Changing an antibody Fv against the DRBM domain of ribonuclease 3

The target was the DRBM domain of ribonuclease 3 from Geobacter metallireducens: DFKTEFQEMVQTRFGTAPTYELIATDGPPHDRRFTVIAMVAGKRMGEGAGRSKKEAEQAAARQVLARFAA

The starting Fv, numbered sequentially along each chain, was: VH: EVQLVESGGALVQPGRSLRLSCAASGFRVRNSFMHWVRQAPGKGLEWVSGIVPISGVAGYADSVKGRFTISRDNAKNSLYLQVNSLRAEDTALYYCVKVSSEKDPRGIALLYMEYWGQGTLVTVSS VL: DIVMTQFPLSLPVTPGEPASISCRSSQSVLDLDGYEYLDWYLQKPGQSPQLLIYLASNRFSGVPDRFSGSGSGTDFTLKISRVEAEDVGVYYCMQSVAPRTFGQGTRLEIK

Predicted structure:
Amino acid sequence: DFKTEFQEMVQTRFGTAPTYELIATDGPPHDRRFTVIAMVAGKRMGEGAGRSKKEAEQAAARQVLARFAA
Amino acid sequence: EVQLVESGGALVQPGRSLRLSCAASGFRVRNSFMHWVRQAPGKGLEWVSGIVPISGVAGYADSVKGRFTISRDNAKNSLYLQVNSLRAEDTALYYCVKVSSEKDPRGIALLYMEYWGQGTLVTVSS
Amino acid sequence: DIVMTQFPLSLPVTPGEPASISCRSSQSVLDLDGYEYLDWYLQKPGQSPQLLIYLASNRFSGVPDRFSGSGSGTDFTLKISRVEAEDVGVYYCMQSVAPRTFGQGTRLEIK
């Protein structure tokens, strides 16, 4: 949901699509934490973390949407 | 005929809370970027909070994070600002603001602050 | 946060004369789309702010052509070619490439 809205806003604002880059995997095997950054045209737009890559990407997208709210 | 009408401002003691309201007409609040901007008496403009269309993800100025909450009620076509733990420095006229829905020829959104309400006054005094 | 600095803060002008207001940002306001995210607002006495210029140089609908904006990067200027009595008020620049911040305002007054 947040990823879809972020993609739509990036298209509307910059005419392009966002990408995500995994930058860290931390924690014990049963409690992994993934950290990703959301990128637009090489610019770091936000960061998110979660128990899976998809959760981390949703968190990153939400952070960038909050940036667009500002 | 976009209109924004703020209400809920009052004279209150420090530490109290208020809910500011902005009744909108002529557009759907859900489909717009909306902001609260404040102006202390005799002072300049300060952005306070904003909300994105659709999902309603919010942003806040550092000075109000954790104390203020922006929200909307799409059925009532209204924007709100819950202002908690009020301080003397929160004394200001609070404006409700609608951002443009216009796009340039490339389809890039023009994000200027197009419509401003008349403001609602919050006075925080001992 | 990007700090916006305006000068002068007070600008007395004789009617019919030009006026110029400068705005400097602590960081570039140029974004990925090529736009300079710098807007100018006027707050006339007793009124809410109103938009004059968006994206550095674009006049908003209904704004007289005596108003023009220019600049790039961190240095921006609003010019009024011939000041009229109705132009009295406080002028604010604002950036929106990052969380929105306003300049301190420039009070334009008629001598």
């Amino acid at each position: 949901d947040f990823k879809t809205e972020f993609q739509e806003m990036v298209q509307t604002r910059f005419g392009t699509a966002p990408t995500y880059e995994l930058i860290a995997t931390d924690g014990p095997p049963h409690d992994r934490r993934f950290t990703v950054i959301a990128m637009v045209a090489g610019k770091r737009m936000g960061e998110g973390a979660g128990r899976s890559k998809k959760e981390a990407e949703q968190a990153a997208a939400r952070q960038v949407l909050a940036r667009f709210a500002a | 005929e976009v209109q924004l009408v703020e209400s809920g401002g009052a004279l209150v003691q420090p530490g109290r809370s208020l809910r500011l309201s902005c009744a909108a007409s002529g557009f759907r609040v859900r489909n717009s970027f909306m902001h609260w901007v404040r102006q202390a008496p005799g002072k300049g403009l300060e952005w306070v909070s904003g909300i994105v269309p659709i999902s309603g993800v919010a942003g806040y100025a550092d000075s109000v994070k954790g104390r203020f909450t922006i929200s909307r009620d799409n059925a009532k076509n209204s924007l709100y600002l819950q202002v908690n733990s009020l301080r003397a420095e929160d004394t200001a006229l609070y404006y409700c603001v609608k951002v443009s829905s216009e796009k340039d020829p490339r389809g890039i959104a023009l994000l200027y602050m197009e419509y401003w309400g008349q403001g609602t006054l919050v006075t925080v005094s001992s | 946060d990007i700090v916006m600095t305006q000068f002068p803060l007070s600008l007395p002008v004789t009617p019919g004369e030009p006026a110029s207001i400068s705005c400097r940002s602590s960081q570039s306001v140029l974004d990925l789309d090529g736009y300079e995210y710098l807007d100018w607002y006027l707050q006339k006495p007793g009124q809410s702010p109103q938009l004059l210029i968006y994206l550095a140089s674009n006049r908003f609908s209904g704004v007289p052509d005596r108003f023009s904006g220019s600049g790039s990067g961190t240095d921006f200027t609003l010019k009024i070619s011939r000041v009229e009595a109705e132009d009295v008020g406080v002028y604010y620049c604002m950036q929106s490439v990052a969380p929105r911040t306003f300049g301190q305002g420039t009070r334009l007054e008629i001598k």

Every structure and every effect on binding described here came from computation, and none from experiment.

The first mutant changed heavy-chain Gly50 to Met, and as a result much of the predicted affinity was lost. Gly50, in CDR-H2, had only grazed target Ala69, and with Met the complex could not be modelled with confidence. There may have been too little room for a long side chain. The starting design remained the baseline.

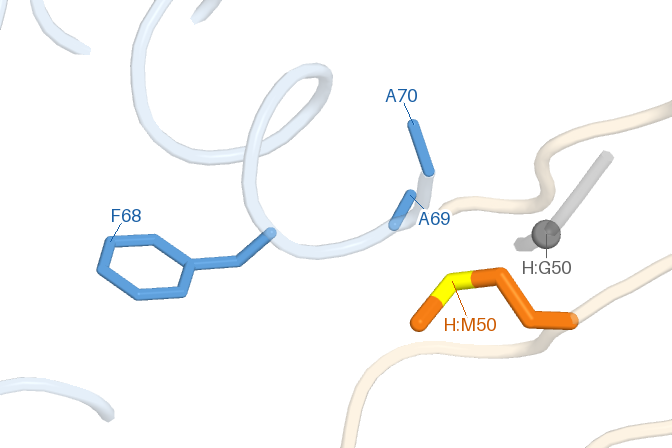
Heavy-chain Gly50 to Met near target Phe68, Ala69 and Ala70, with the old side chain in gray, the new in orange and target residues in blue. Here and below, any dashes link polar atoms that lie close in one sampled model; a bond that most other predictions lack is treated as absent in the text.

Changing heavy-chain His35 to Tyr and Ser55 to Tyr gave a large loss of predicted affinity. His35, in CDR-H1, had lightly touched target Ala69 and Ala70, while Ser55, in CDR-H2, had hydrogen-bonded to target Glu5. No reliable pose emerged. Either tyrosine could have crowded the interface, and both were discarded.

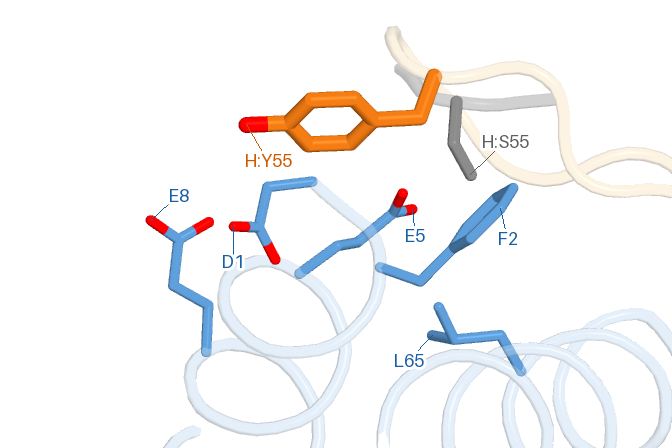
Heavy-chain Ser55 to Tyr near target Phe2, Glu5 and Leu65.

When heavy-chain Ala58 to Gly and Gly59 to Leu were introduced, modelled binding declined sharply. Both original CDR-H2 residues had brushed target Ala66 and Ala69, and the mutant had no dependable pose. Glycine might have loosened the backbone, or leucine might have obstructed the target helix. The baseline stood.

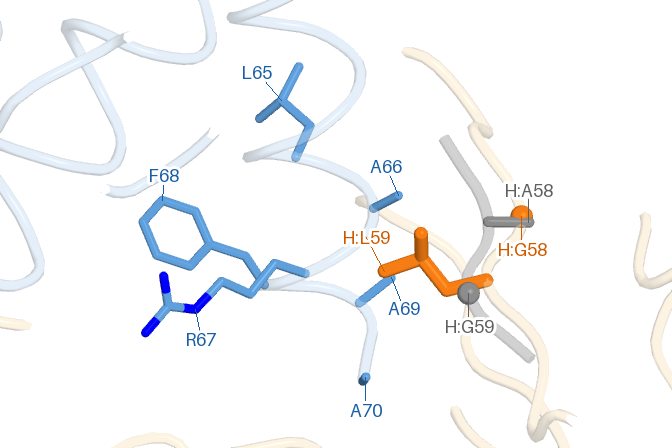
Heavy-chain Ala58 to Gly and Gly59 to Leu, overlaid on the earlier pose, near target Ala66 and Ala69.

Introduced alone, light-chain Tyr37 to Glu was an improvement for predicted binding. This CDR-L1 tyrosine had scarcely reached target Arg13, and the glutamate made no steady contact. Elsewhere, heavy-chain Ser55 gained packing on target Phe2 and heavy-chain Ile108 on target Phe14, while light-chain Asp31 lost its salt bridge to target Lys43. A negative charge near Arg13 may have helped, though the contacts gave no direct explanation. This mutant became the baseline.

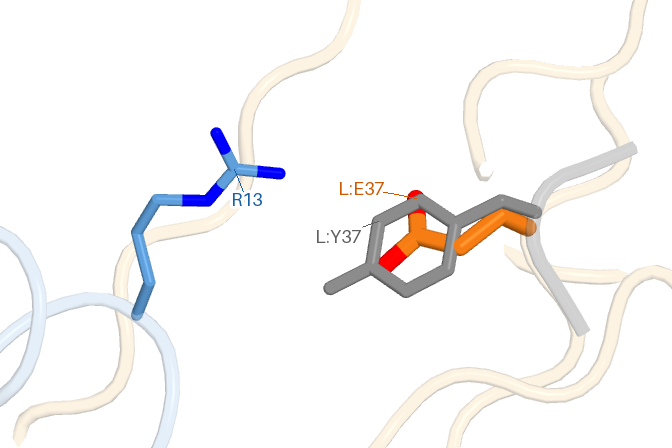
Light-chain Tyr37 to Glu near target Arg13.

The light-chain Ala98 to Met mutant was expected to bind about as tightly as the baseline. In CDR-L3, alanine had just reached target Ala70, whereas methionine packed against target Arg67 and Phe68. However, light-chain Pro99 lost its packing on Ala70, light-chain Arg100 lost a hydrogen bond to that residue, and heavy-chain Ser55 came away from target Phe2. Gains and losses apparently cancelled, and Ala98 stayed.

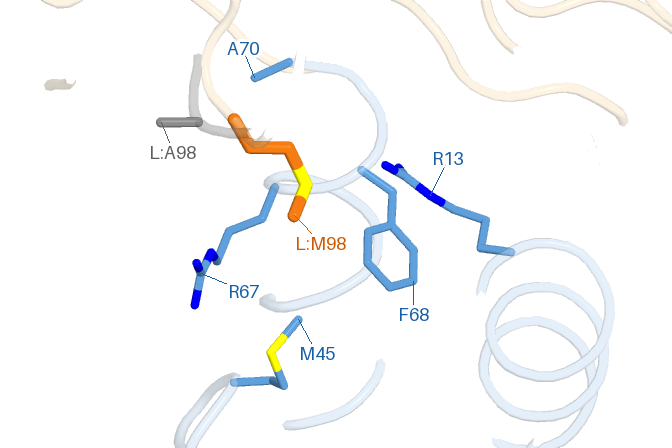
Light-chain Ala98 to Met near target Arg67, Phe68 and Ala70.

Heavy-chain Ile108 to Thr, within CDR-H3, disfavored binding in the model. Isoleucine had packed against target Arg13 and Phe14, but threonine reached only Arg13. The smaller, more polar side chain probably left the aromatic ring less well covered, and the change was dropped.

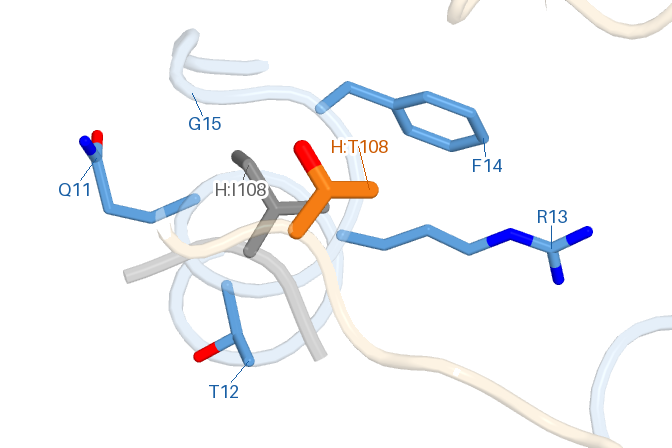
Heavy-chain Ile108 to Thr near target Arg13 and Phe14.

As a result of heavy-chain Glu102 to Lys together with Ile108 to Arg, predicted affinity was gained. Position 102, also in CDR-H3, had no steady target contact before or after. Arg108 packed on target Phe14 and Gly15 and hydrogen-bonded to the Phe14 backbone, and light-chain Glu37 now formed a salt bridge with target Arg13. Arginine can lay its long stem against a ring while its tip donates hydrogen bonds, which may have suited this end of the helix. Neither change was tested alone, so the credit could not be divided. Both entered the baseline.

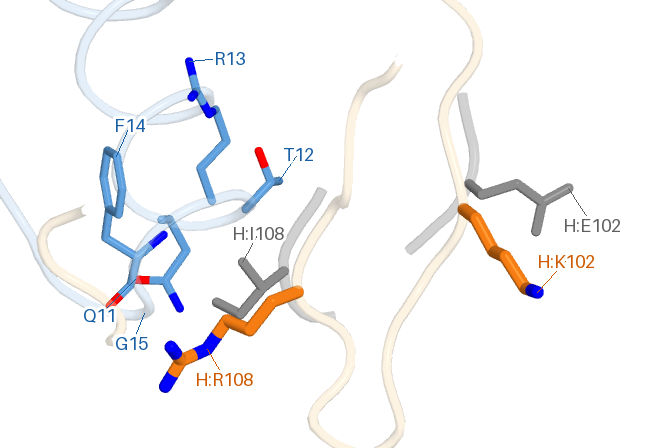
Heavy-chain Glu102 to Lys and Ile108 to Arg, with target Arg13, Phe14 and Gly15.

The light-chain Asp33 to Leu mutant showed a loss of predicted affinity. Either residue at this CDR-L1 position packed on target Phe14. With leucine, light-chain Leu32 gained contact with target Met45, but light-chain Asp31 left Phe14 and the salt bridge from light-chain Glu37 to target Arg13 disappeared. The aspartate may have supported the loop's shape or its negative charge near Arg13, and it was retained.

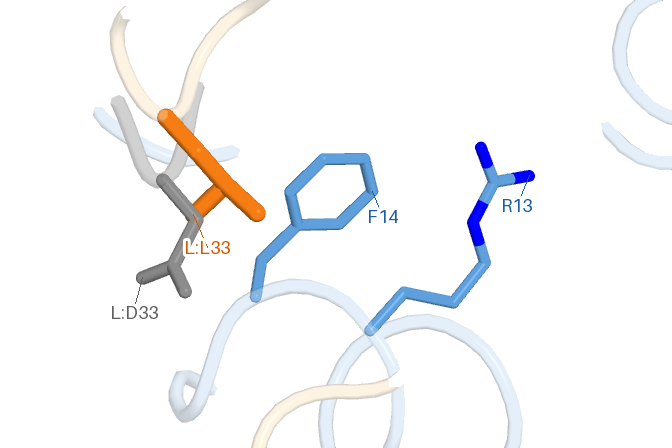
Light-chain Asp33 to Leu near target Arg13 and Phe14.

When heavy-chain Ser55 to Ala and light-chain Ala98 to Ser were introduced, computed binding improved. Ala55 simply packed on target Glu5, giving up the serine's hydrogen bonds to it and its contact with target Phe2. Ser98 hydrogen-bonded to the backbone of target Arg67, while light-chain Pro99 lost its packing on target Ala70. A small hydroxyl group can satisfy an exposed carbonyl at a helix end without adding much bulk. That was a plausible source of the gain, but only the pair was tested, and both changes were carried forward.

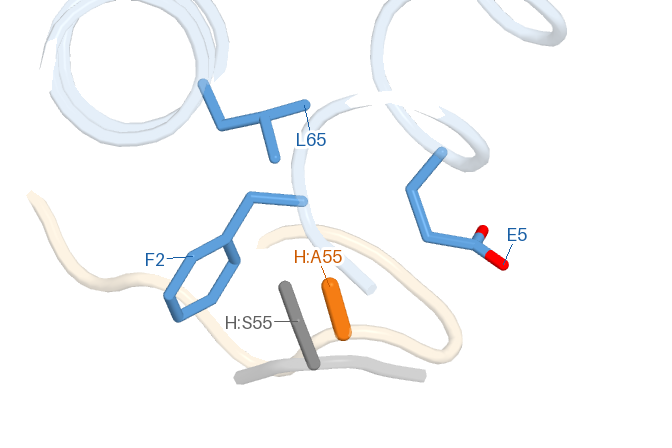
Heavy-chain Ser55 to Ala near target Phe2, Glu5 and Leu65.

Light-chain Asp31 to Leu was a neutral change for predicted binding. Leucine packed on target Phe14 just as aspartate had. By this stage Asp31 had no steady salt bridge to lose, which may explain why its charge mattered little. The baseline was unchanged.

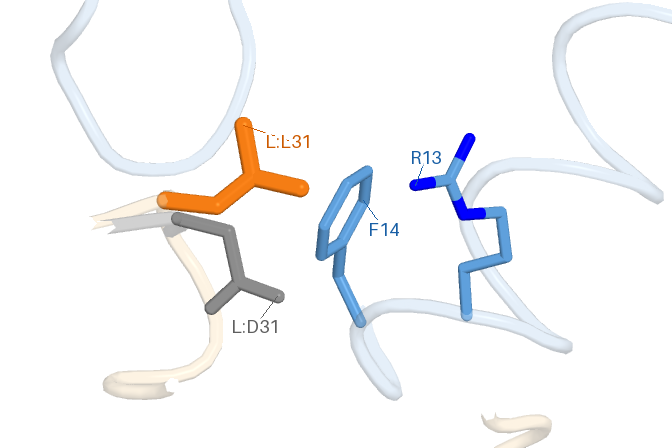
Light-chain Asp31 to Leu near target Arg13 and Phe14.

The light-chain Arg100 to Val mutant was expected to bind more weakly than the baseline. Valine preserved the backbone-to-backbone hydrogen bond between CDR-L3 and target Ala70, but could not replace the bond from the arginine side chain to the Ala70 backbone. That missing donor was the likely cost, and Arg100 was kept.

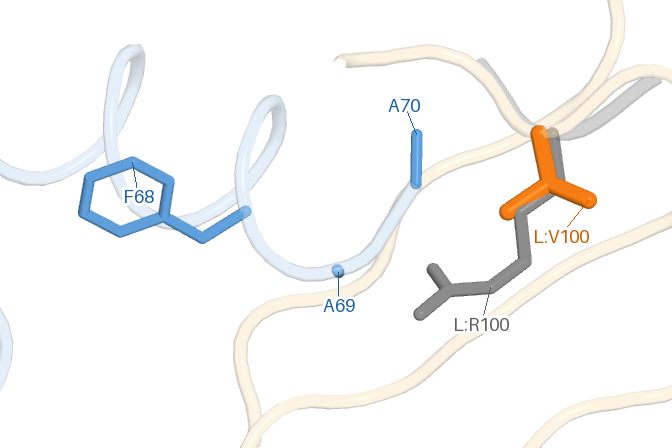
Light-chain Arg100 to Val near target Ala69 and Ala70.

Heavy-chain Ile54 to Lys in CDR-H2, combined with Leu111 to Tyr in CDR-H3, had a neutral influence on modelled binding. Lys54 still packed on target Glu5 and added salt bridges to it and to target Glu8. Tyr111 packed on target Arg13 as leucine had, and light-chain Asp31 regained a salt bridge to Arg13. Charged groups pay a price for shedding water, which may have offset the new pairings, or the changes may have counteracted each other. Neither was adopted.

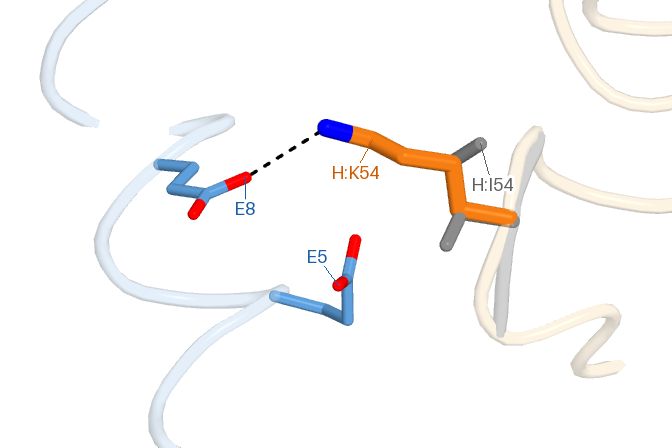
Heavy-chain Ile54 to Lys near target Glu5 and Glu8.

As a result of heavy-chain Gly59 to Pro and Gly107 to Asp, predicted affinity fell. Pro59 turned a glancing contact into packing on target Ala66, Ala69 and Ala70, while position 107, in CDR-H3, still only grazed target Thr12. Heavy-chain Phe33 gained contact with target Ala69, and light-chain Pro99 with Ala70. But heavy-chain Val52 exchanged target Met9 and Phe68 for Leu65, and light-chain Ser98 lost its hydrogen bond to target Arg67. The new packing seemed to displace more useful contacts, and the pair was set aside.

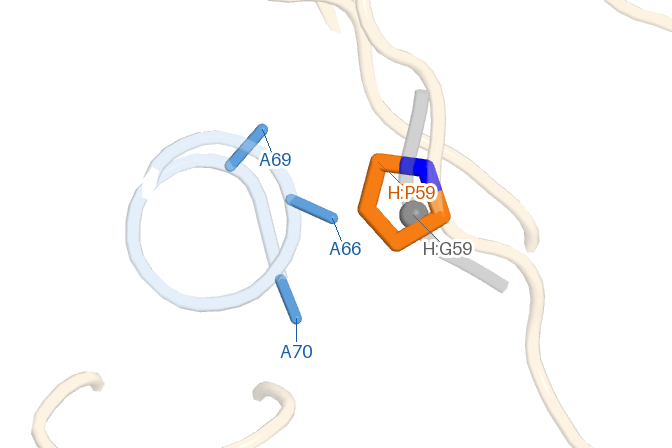
Heavy-chain Gly59 to Pro near target Ala66, Ala69 and Ala70.

The mutant with heavy-chain Phe33 to Tyr and Gly50 to Asp showed a large drop in predicted affinity. Phe33, in CDR-H1, had packed on target Met9 and Phe68, with Gly50 lying near target Ala69. The mutant could not be placed confidently. The result fitted the earlier suggestion of little room at position 50, although a hydroxyl against the nonpolar patch could also have hurt. Both changes were rejected.

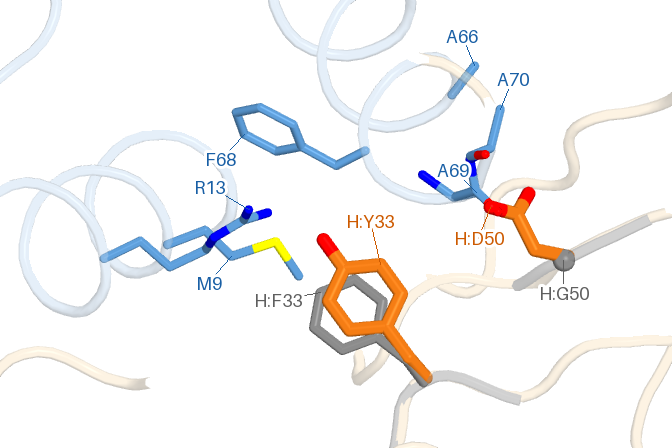
Heavy-chain Phe33 to Tyr and Gly50 to Asp, overlaid on the earlier pose, near target Met9, Phe68 and Ala69.

When light-chain Pro99 to Ala was introduced, predicted binding declined. Both residues made only marginal contact with target Ala70, yet neighboring light-chain Ser98 lost its hydrogen bond to target Arg67. The rigid proline probably held CDR-L3 in shape for that bond, and it stayed in the baseline.

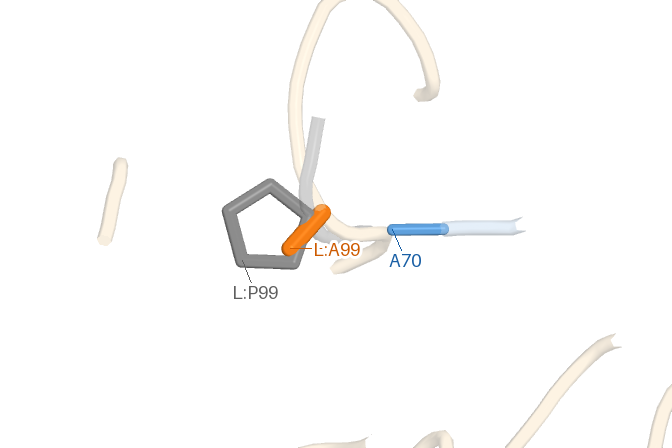
Light-chain Pro99 to Ala near target Ala70.

Introduced together, light-chain Leu32 to Asn and Pro99 to Met were a major setback for predicted binding. Leu32, in CDR-L1, had nestled against target Phe14, Val40, Lys43 and Met45, while Pro99 had skimmed target Ala70. The model found no trustworthy pose. Asparagine was probably a poor match for that largely hydrophobic patch, and losing the proline may have added to the damage. Neither change was kept.

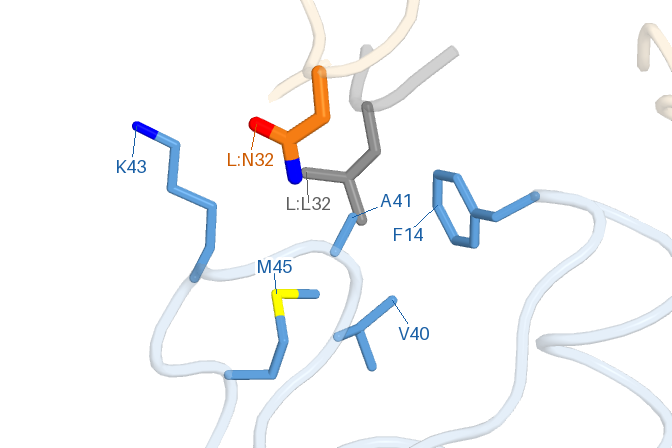
Light-chain Leu32 to Asn near target Phe14, Val40, Lys43 and Met45.

The mutant with heavy-chain Ile51 to Ser and Ala58 to Ile was expected to bind far more weakly than the baseline. Ile51 had only brushed target Ala69, and Ala58 had done the same with target Ala66 and Ala69. The mutant's pose was too uncertain to read. Serine might have weakened the internal packing of CDR-H2, or isoleucine might have disturbed its fit against the helix. The baseline stood.

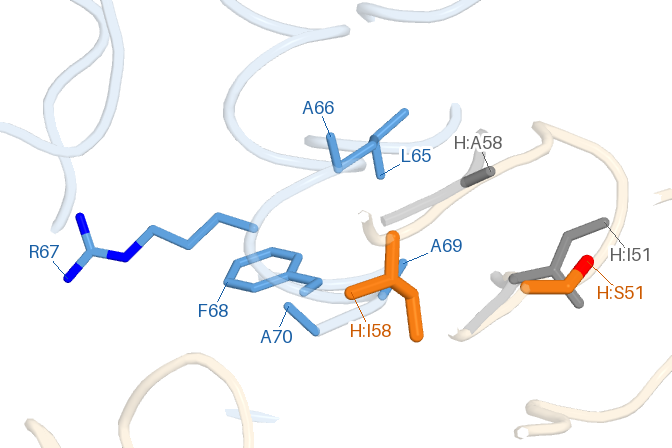
Heavy-chain Ile51 to Ser and Ala58 to Ile, overlaid on the earlier pose, near target Ala66 and Ala69.

The best design overall carried heavy-chain Ser55 to Ala, Glu102 to Lys and Ile108 to Arg, with light-chain Tyr37 to Glu and Ala98 to Ser. Its interface was modelled with confidence, and it was predicted to bind far better than the starting Fv.

Its sequence was: VH: EVQLVESGGALVQPGRSLRLSCAASGFRVRNSFMHWVRQAPGKGLEWVSGIVPIAGVAGYADSVKGRFTISRDNAKNSLYLQVNSLRAEDTALYYCVKVSSKKDPRGRALLYMEYWGQGTLVTVSS VL: DIVMTQFPLSLPVTPGEPASISCRSSQSVLDLDGYEELDWYLQKPGQSPQLLIYLASNRFSGVPDRFSGSGSGTDFTLKISRVEAEDVGVYYCMQSVSPRTFGQGTRLEIK

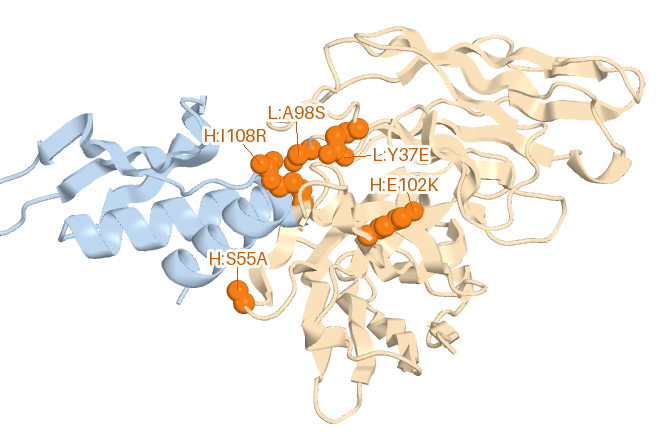
The final complex, with the target in pale blue, the Fv in pale orange and the side chains that differ from the start as orange spheres.

The predictions favored a binder that covered the target's hydrophobic patches and added polar contacts at the ends of its helices. Heavy-chain Phe33 and Val52 supplied nonpolar packing on target Met9 and Phe68, heavy-chain Val57 lay against target Phe2, Leu65 and Ala66, and light-chain Leu32 covered the patch around target Phe14. Near target Arg13 and Phe14, the favored combination was acidic residues at light-chain 33 and 37 with a long hydrogen-bond donor at heavy-chain 108, while the backbone of heavy-chain Ala109 paired with target Thr12. At target Arg67 and Ala70, it was the donors light-chain Ser98 and Arg100, with rigid Pro99 between them.

The predictions argued against replacing heavy-chain Gly50, shortening heavy-chain 108 to threonine, or removing light-chain Asp33, Pro99 or Arg100. They also advised caution with bulk at heavy-chain 35, 55, 58 and 59 and polarity at light-chain 32, though those changes were only tested in pairs. Extra packing or salt bridges did not reliably improve predicted binding, so a new contact was best weighed against whatever it displaced.